# Mutating a nanobody against ClpS

The target was the ATP-dependent Clp protease adaptor ClpS from Planctomycetota.

Target sequence: MSSHSPVTPTVPKEPRFVIPKDRSRPSSKEALPPWVVMLHDDEVNEMGFVCEVLCAVTALNLPTAFTVMLKAHRHGESVVTRTHREYGELLAERLIDEGLCVSLRKL

Starting nanobody, numbered sequentially rather than by an antibody scheme: QVQLVESGGGLVQPGGSLRLSCAASRSILSRYAVGWYRQAPGKERESVASHLIDSLIFYADSVKGRFTISRDNAKNTVYLQMNSLKPEDTAVYYCTTINVETIEESWGQGTQVTVSS

The two are predicted to dock like this:
Amino acid sequence: MSSHSPVTPTVPKEPRFVIPKDRSRPSSKEALPPWVVMLHDDEVNEMGFVCEVLCAVTALNLPTAFTVMLKAHRHGESVVTRTHREYGELLAERLIDEGLCVSLRKL
Amino acid sequence: QVQLVESGGGLVQPGGSLRLSCAASRSILSRYAVGWYRQAPGKERESVASHLIDSLIFYADSVKGRFTISRDNAKNTVYLQMNSLKPEDTAVYYCTTINVETIEESWGQGTQVTVSS
């Protein structure tokens, strides 16, 4: 039985996202750097709530959101979507505001 | 792992009804989410209805109020009741399952539904 306790670094509230005034185009050297919004397993939210939030915030339909949630439960984490940094930051902020444990990661 | 066999498809007039059945080769009780997908010629496959765990049920907007998914766990069978059928419902319908512990997916071979006058 794991004795791991949730660590505060995944807190639901992060600093307010500030939209940069200087939007940089991706460099041609890294035309498609994949950013991923990751859902992490948690023991607070019920499965139905997680799925509803994923559908409300992202373009996922319910069966896809259910699969994402299952993978997070089974493997500890799951990719919600791959996107560009700015959109990924927006999605992650909104998901965190709804109480999900998410992070943004460059692959 | 789980073998799925669909039946109940066929030709039906607009406004008619069909009931699709999907027999599973083993128990699909609490360990499986089940669903129906469909694919029309030249179109992408789309989810139609899902009976997920914890009584979570999904219907595509195009079928809400007309289609009902159910399952009979004693018979290891999933059903799709299709009422008020429209020509745009014409497709091959596939039964699917997902083992919620292993995330293993299974798909049937499909059954044709044709709605035409």

All structures were modeled rather than measured, so every effect on binding is a prediction.

## Trial 1: D54H + L56F + V100Y + E101D

D54H + L56F + V100Y + E101D produced far weaker predicted binding than the starting design, which remained the reference. In the original CDR2, D54 had no stable contact and L56 lay against target G48. In CDR3, V100 met target F66 and L70, and E101 formed a backbone hydrogen bond to target R74. The variant could not be placed reliably. The new rings may have crowded the interface, but no mutation could be singled out.

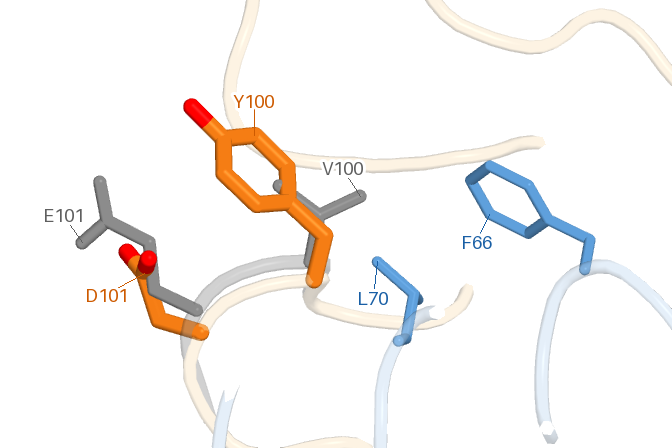
V100Y and E101D laid onto the earlier pose near target F66 and L70, with old side chains gray, new ones orange and target residues blue. These views use one predicted model apiece and draw its polar contacts as dashes; only those that persist from model to model count as bonds in the text.

## Trial 2: I103L

Predicted affinity for the I103L variant stayed about the same, and the reference was kept. Both isomers rested against target L70, K71 and R74, suggesting that this CDR3 position tolerated either branching pattern.

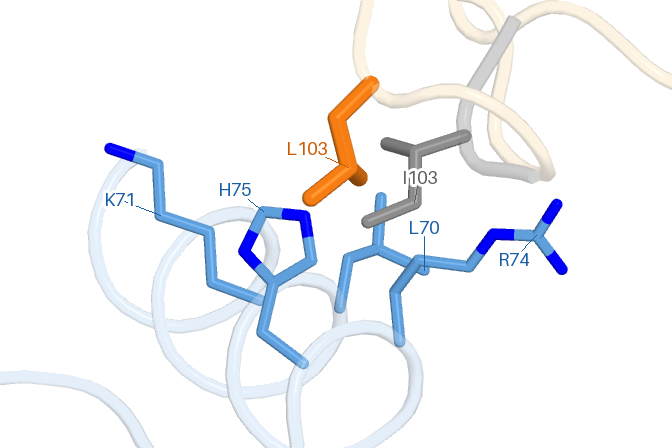
I103L beside target L70, K71, R74 and H75.

## Trial 3: E101V

With E101V swapped in, the nanobody ended up a weaker predicted binder, and the mutation was dropped. The backbone hydrogen bond to target R74 gave way to an uncertain pose. Such a bond need not involve the glutamate side chain, so valine may have altered the loop's shape or removed a useful charge attraction.

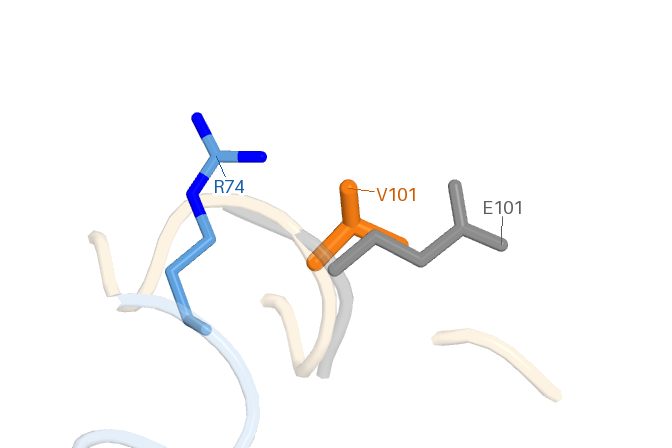
E101V near target R74.

## Trial 4: L52M

When L52M went ahead, the reference was roughly matched in predicted binding and stayed in place. Methionine, also hydrophobic, preserved leucine's contacts with target L62 and F66. Nearby in CDR2, S50 settled against target P63, to no evident benefit.

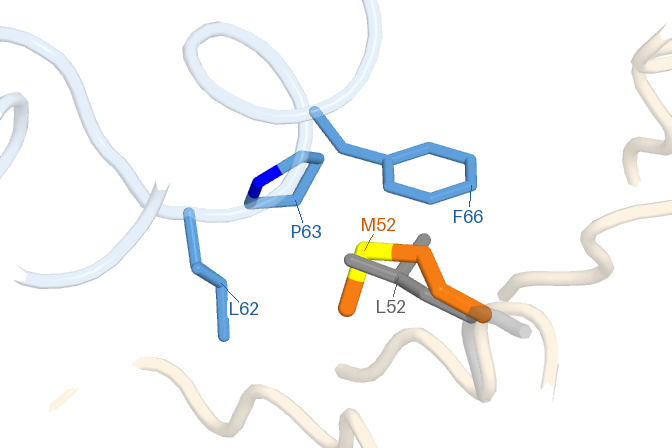
L52M with target L62, P63 and F66, the old binder laid onto the new pose.

## Trial 5: V100L + I103V

Computationally, the binder carrying V100L + I103V bound far more favorably than the reference and replaced it. L100 kept valine's contact with target F66, gave up target L70 and gained a backbone hydrogen bond to target R74, while E101 lost its own. The smaller V103 retained target L70, K71 and R74 and added H75. CDR3 may have seated better against this helical surface, though the trial did not separate the two mutations.

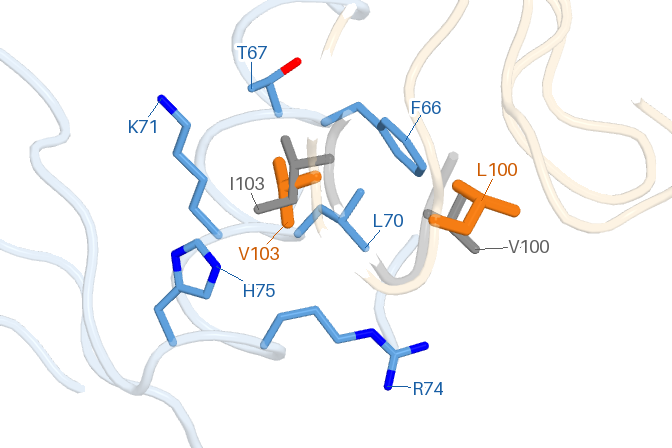
V100L and I103V against target F66, T67, L70, K71, R74 and H75.

## Trial 6: S50R

What S50R produced was much weaker predicted binding, and it was discarded. The small serine had only grazed target P63, and with arginine no dependable pose emerged. A long, charged side chain probably had too little room there.

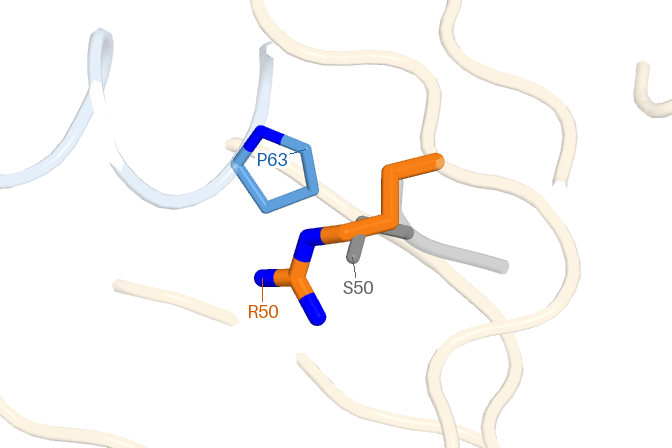
S50R near target P63.

## Trial 7: L56N + F58H

Predicted affinity for the L56N + F58H variant went down sharply, leaving the reference unchanged. In CDR2, L56 had been touching target L62, and F58 had covered target L62 and P63. The variant's placement was uncertain. Both replacements were more polar, which plausibly suited this nonpolar patch poorly.

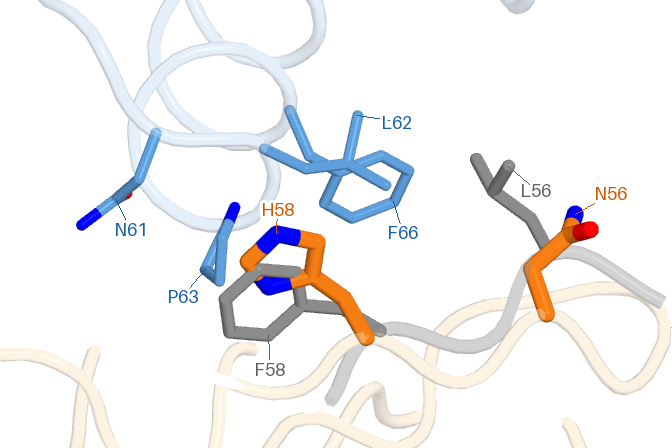
L56N and F58H with target N61, L62, P63 and F66.

## Trial 8: L100I

Swapping in L100I left a weaker binder in the model, so leucine stayed. Isoleucine kept target F66 and reached L70, but the backbone hydrogen bond to target R74 disappeared, as did the contact between binder L56 and target L62. Branching next to the backbone may have changed how the loop sat.

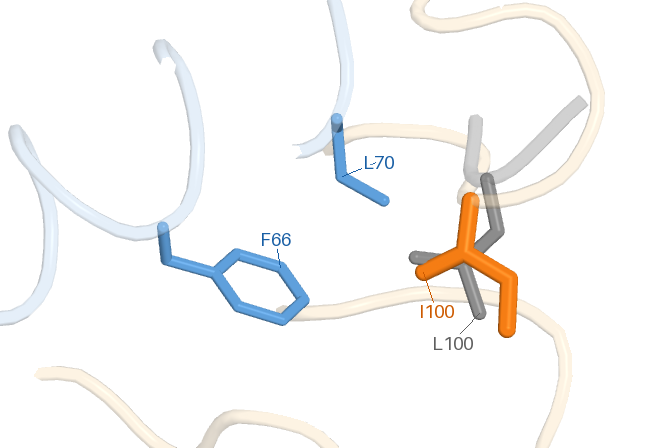
L100I beside target F66 and L70.

## Trial 9: L52W + I53Y

Once L52W + I53Y was introduced, the reference was by far the better predicted binder and was retained. L52 had nestled against target L62 and F66, and I53 against F66. With two large aromatics in their place, the model found no convincing arrangement, perhaps because CDR2 had become too bulky.

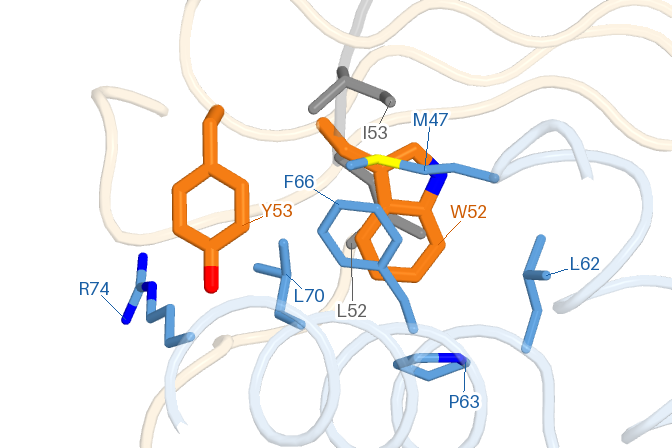
L52W and I53Y with target M47, L62, P63, F66, L70 and R74.

## Trial 10: N99D

Computationally, the binder carrying N99D bound comparably to the reference, which was kept. Asparagine and aspartate alike only brushed target L70, so the added CDR3 charge apparently had little to act on.

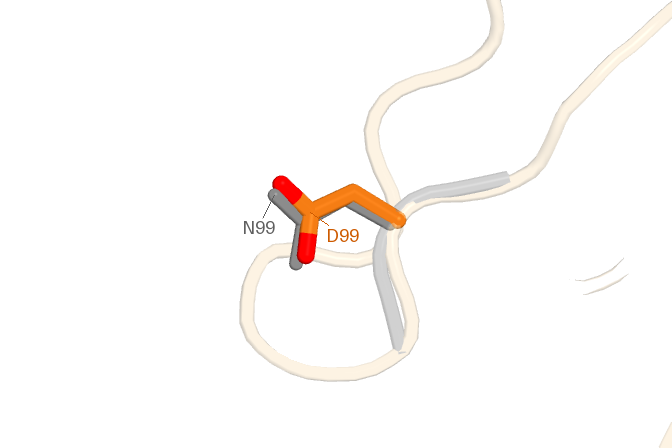
N99D, with no target residue close enough to be drawn.

## Trial 11: N99L + L100M

N99L + L100M produced weaker predicted binding and was not carried forward. L99 lost asparagine's faint touch on target L70. M100 kept leucine's contact with target F66 and its backbone hydrogen bond to target R74, and also reached target L70. These contacts did not explain the decline.

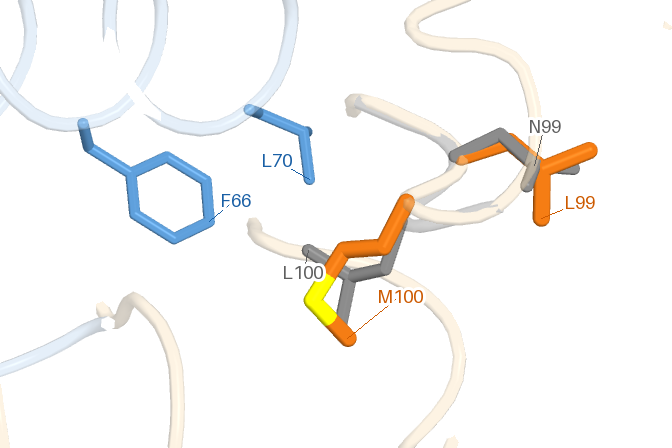
N99L and L100M near target F66 and L70, the old binder laid onto the new pose.

## Trial 12: I53L + S55N + F58Y + I98L

Predicted affinity for the I53L + S55N + F58Y + I98L variant went up, making it the new reference. In CDR2, position 53 stayed on target F66 and position 55 still had no lasting contact. Y58 kept phenylalanine's hold on target L62 and P63 and extended to N61, a loop residue.

In CDR3, I98 had skimmed target T67 and L70, whereas L98 sat firmly against F66 and L70. Binder L56 also gained target F66. Fuller burial of that ring was a plausible cause, but no single mutation could be credited.

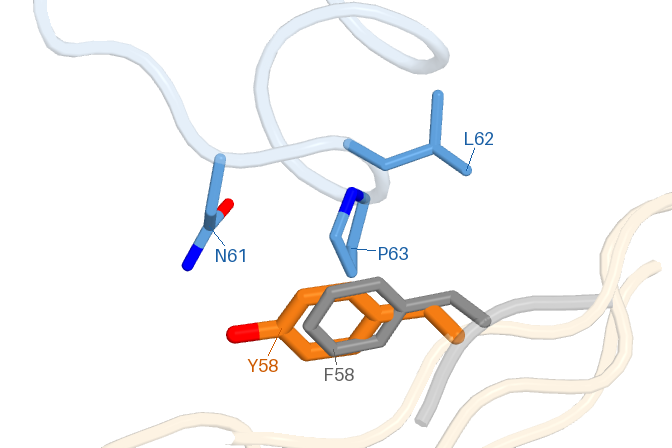
F58Y against target N61, L62 and P63.

## Trial 13: S50T + Y58D + L98I + E101I

With S50T + Y58D + L98I + E101I swapped in, the nanobody ended up a far weaker predicted binder, and the reference stood. There, S50 met target P63, Y58 covered target N61, L62 and P63, L98 met target F66 and L70, and E101 formed a salt bridge with target R74. The variant had no trustworthy pose. Exchanging a ring for a charge beside nonpolar residues was one possible cause among several.

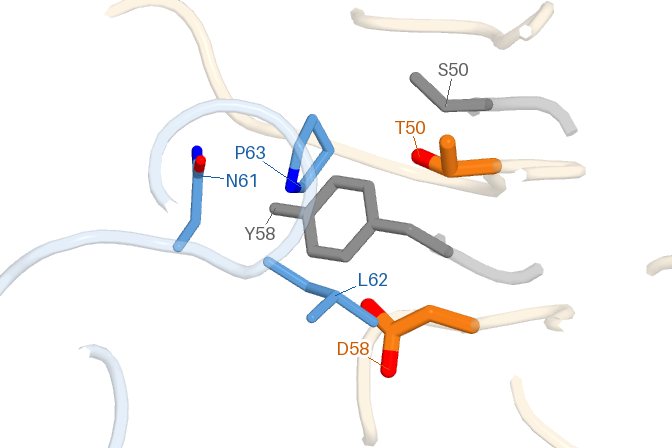
S50T and Y58D near target N61, L62 and P63.

## Trial 14: N99D

When N99D went ahead in this newer background, the reference was again about matched in predicted binding and was kept. Position 99 still made only glancing contact with target L70. The salt bridge from binder E101 to target R74 vanished at no clear cost, suggesting that it was dispensable.

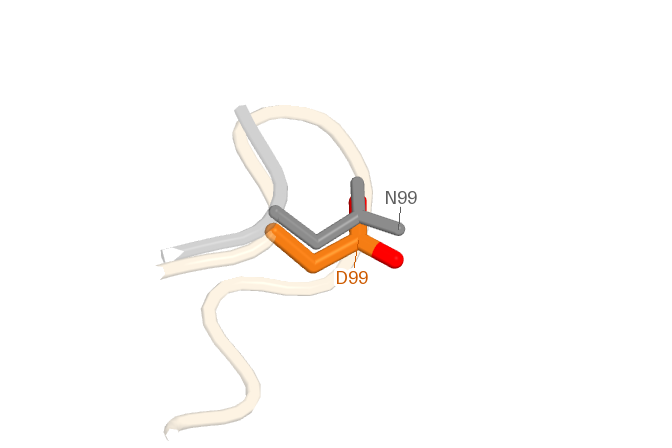
N99D, with no target residue within drawing range.

## Trial 15: I28P

Computationally, the binder carrying I28P bound favorably compared with the reference and succeeded it. Neither residue at this CDR1 position made steady contact with the target, and binder S50 eased away from target P63. Proline may have stiffened the loop in a useful shape, but the contacts did not account for the gain.

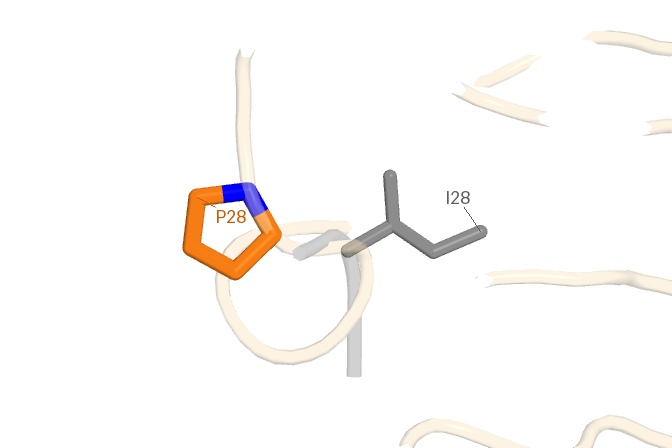
I28P, with the old binder laid onto the new pose and no target residue near enough to draw.

## Trial 16: Y58I

What Y58I produced was far weaker predicted binding, so tyrosine was retained. Isoleucine held target L62 but lost N61 and P63, and the pose shifted. Binder L52 left target L62, and binder L56 left both L62 and F66. The broad ring thus appeared to anchor CDR2 in a way that hydrophobicity alone could not.

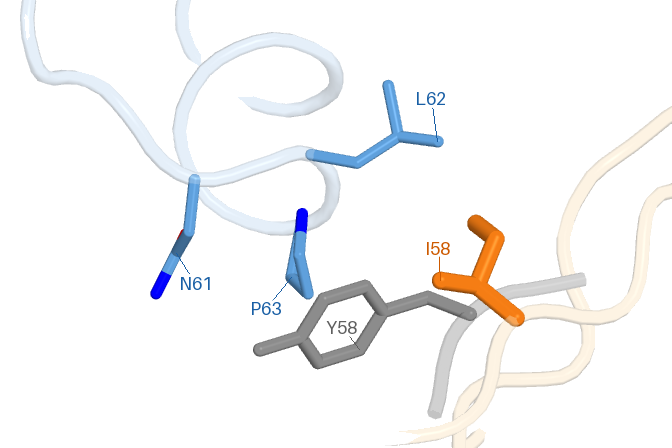
Y58I beside target N61, L62 and P63.

## Trial 17: L100V

Predicted affinity for the L100V variant went down steeply, and the reversion was rejected. Valine kept the backbone hydrogen bond to target R74 but traded target F66 for L70. Binder L56 lost target L62 and F66, while binder S50 regained target P63. The hydrogen bond was evidently not sufficient, and leucine's shape probably mattered to the gain in trial 5.

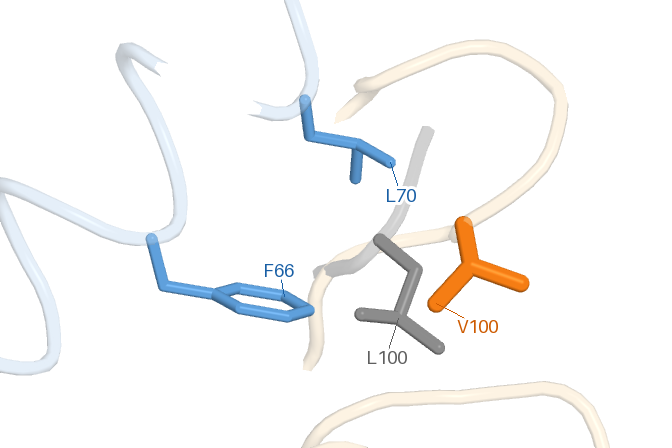
L100V near target F66 and L70.

## Trial 18: S50R

Swapping S50R into the current reference again gave a much weaker predicted binder, which was set aside. Serine's light contact with target P63 was replaced by an unreliable pose, consistent with arginine being too large in either background.

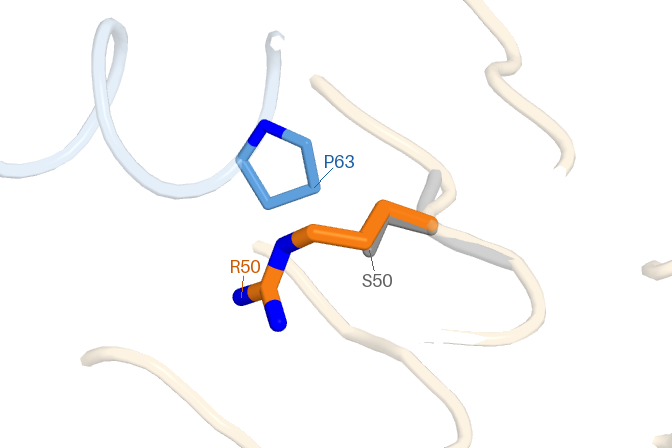
S50R near target P63, the variant laid onto the earlier pose.

## Trial 19: S50T

When S50T went ahead, the reference remained the better predicted binder and was kept. Threonine pressed more closely on target P63 than serine had, but binder L56 lost target F66. Even an added methyl group may have nudged CDR2 out of position.

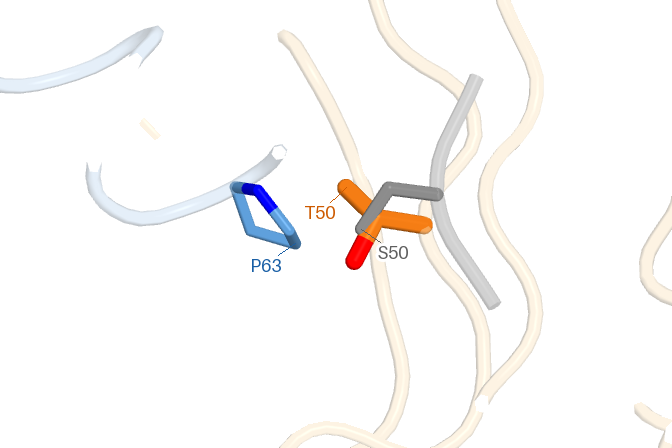
S50T against target P63.

## The final design

The best design was the reference from trial 15, carrying I28P + I53L + S55N + F58Y + I98L + V100L + I103V. It was predicted to bind far better than the starting nanobody, with a confidently modeled interface.

Final sequence: QVQLVESGGGLVQPGGSLRLSCAASRSPLSRYAVGWYRQAPGKERESVASHLLDNLIYYADSVKGRFTISRDNAKNTVYLQMNSLKPEDTAVYYCTTLNLETVEESWGQGTQVTVSS

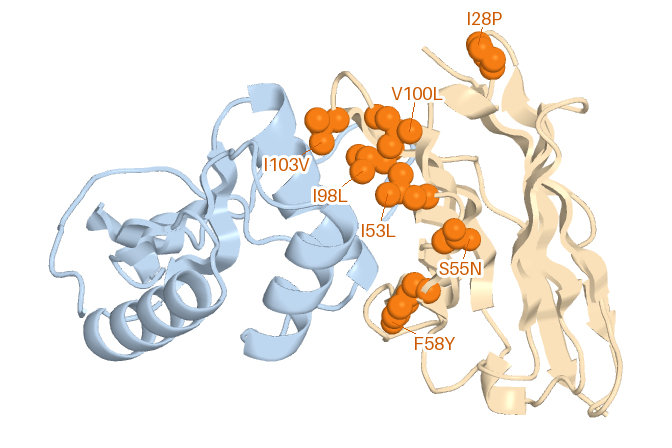
The final complex, with the target pale blue, the binder pale orange and side chains that differ from the start as orange spheres.

## What this target wants from a binder

The predictions favored aliphatic side chains around the target's helical, largely nonpolar surface. Binder L52, L53, L56, L98 and L100 surrounded target F66, with L52 and L56 also reaching target L62, and L98 reaching target T67 and L70. Methionine was tolerated at 52. Leucine was preferred to isoleucine or valine at 100, where its backbone also bonded to target R74.

At one end of this patch, the models favored an aromatic ring at binder position 58, with tyrosine spanning target N61, L62 and P63. At the other, a compact hydrophobic residue, V103, met target L70, K71, R74 and H75. Small serine was preferred at 50, proline to isoleucine at 28, and glutamate to valine at 101, while 99 accepted asparagine or aspartate.

The predictions argued against enlarging position 50, removing the ring at 58, or branching next to the backbone at 100. Paired large aromatics at 52 and 53 and paired polar residues at 56 and 58 were also disfavored. A closer local contact was no assurance of better predicted binding, particularly when binder L56 lost its hold on target L62 or F66.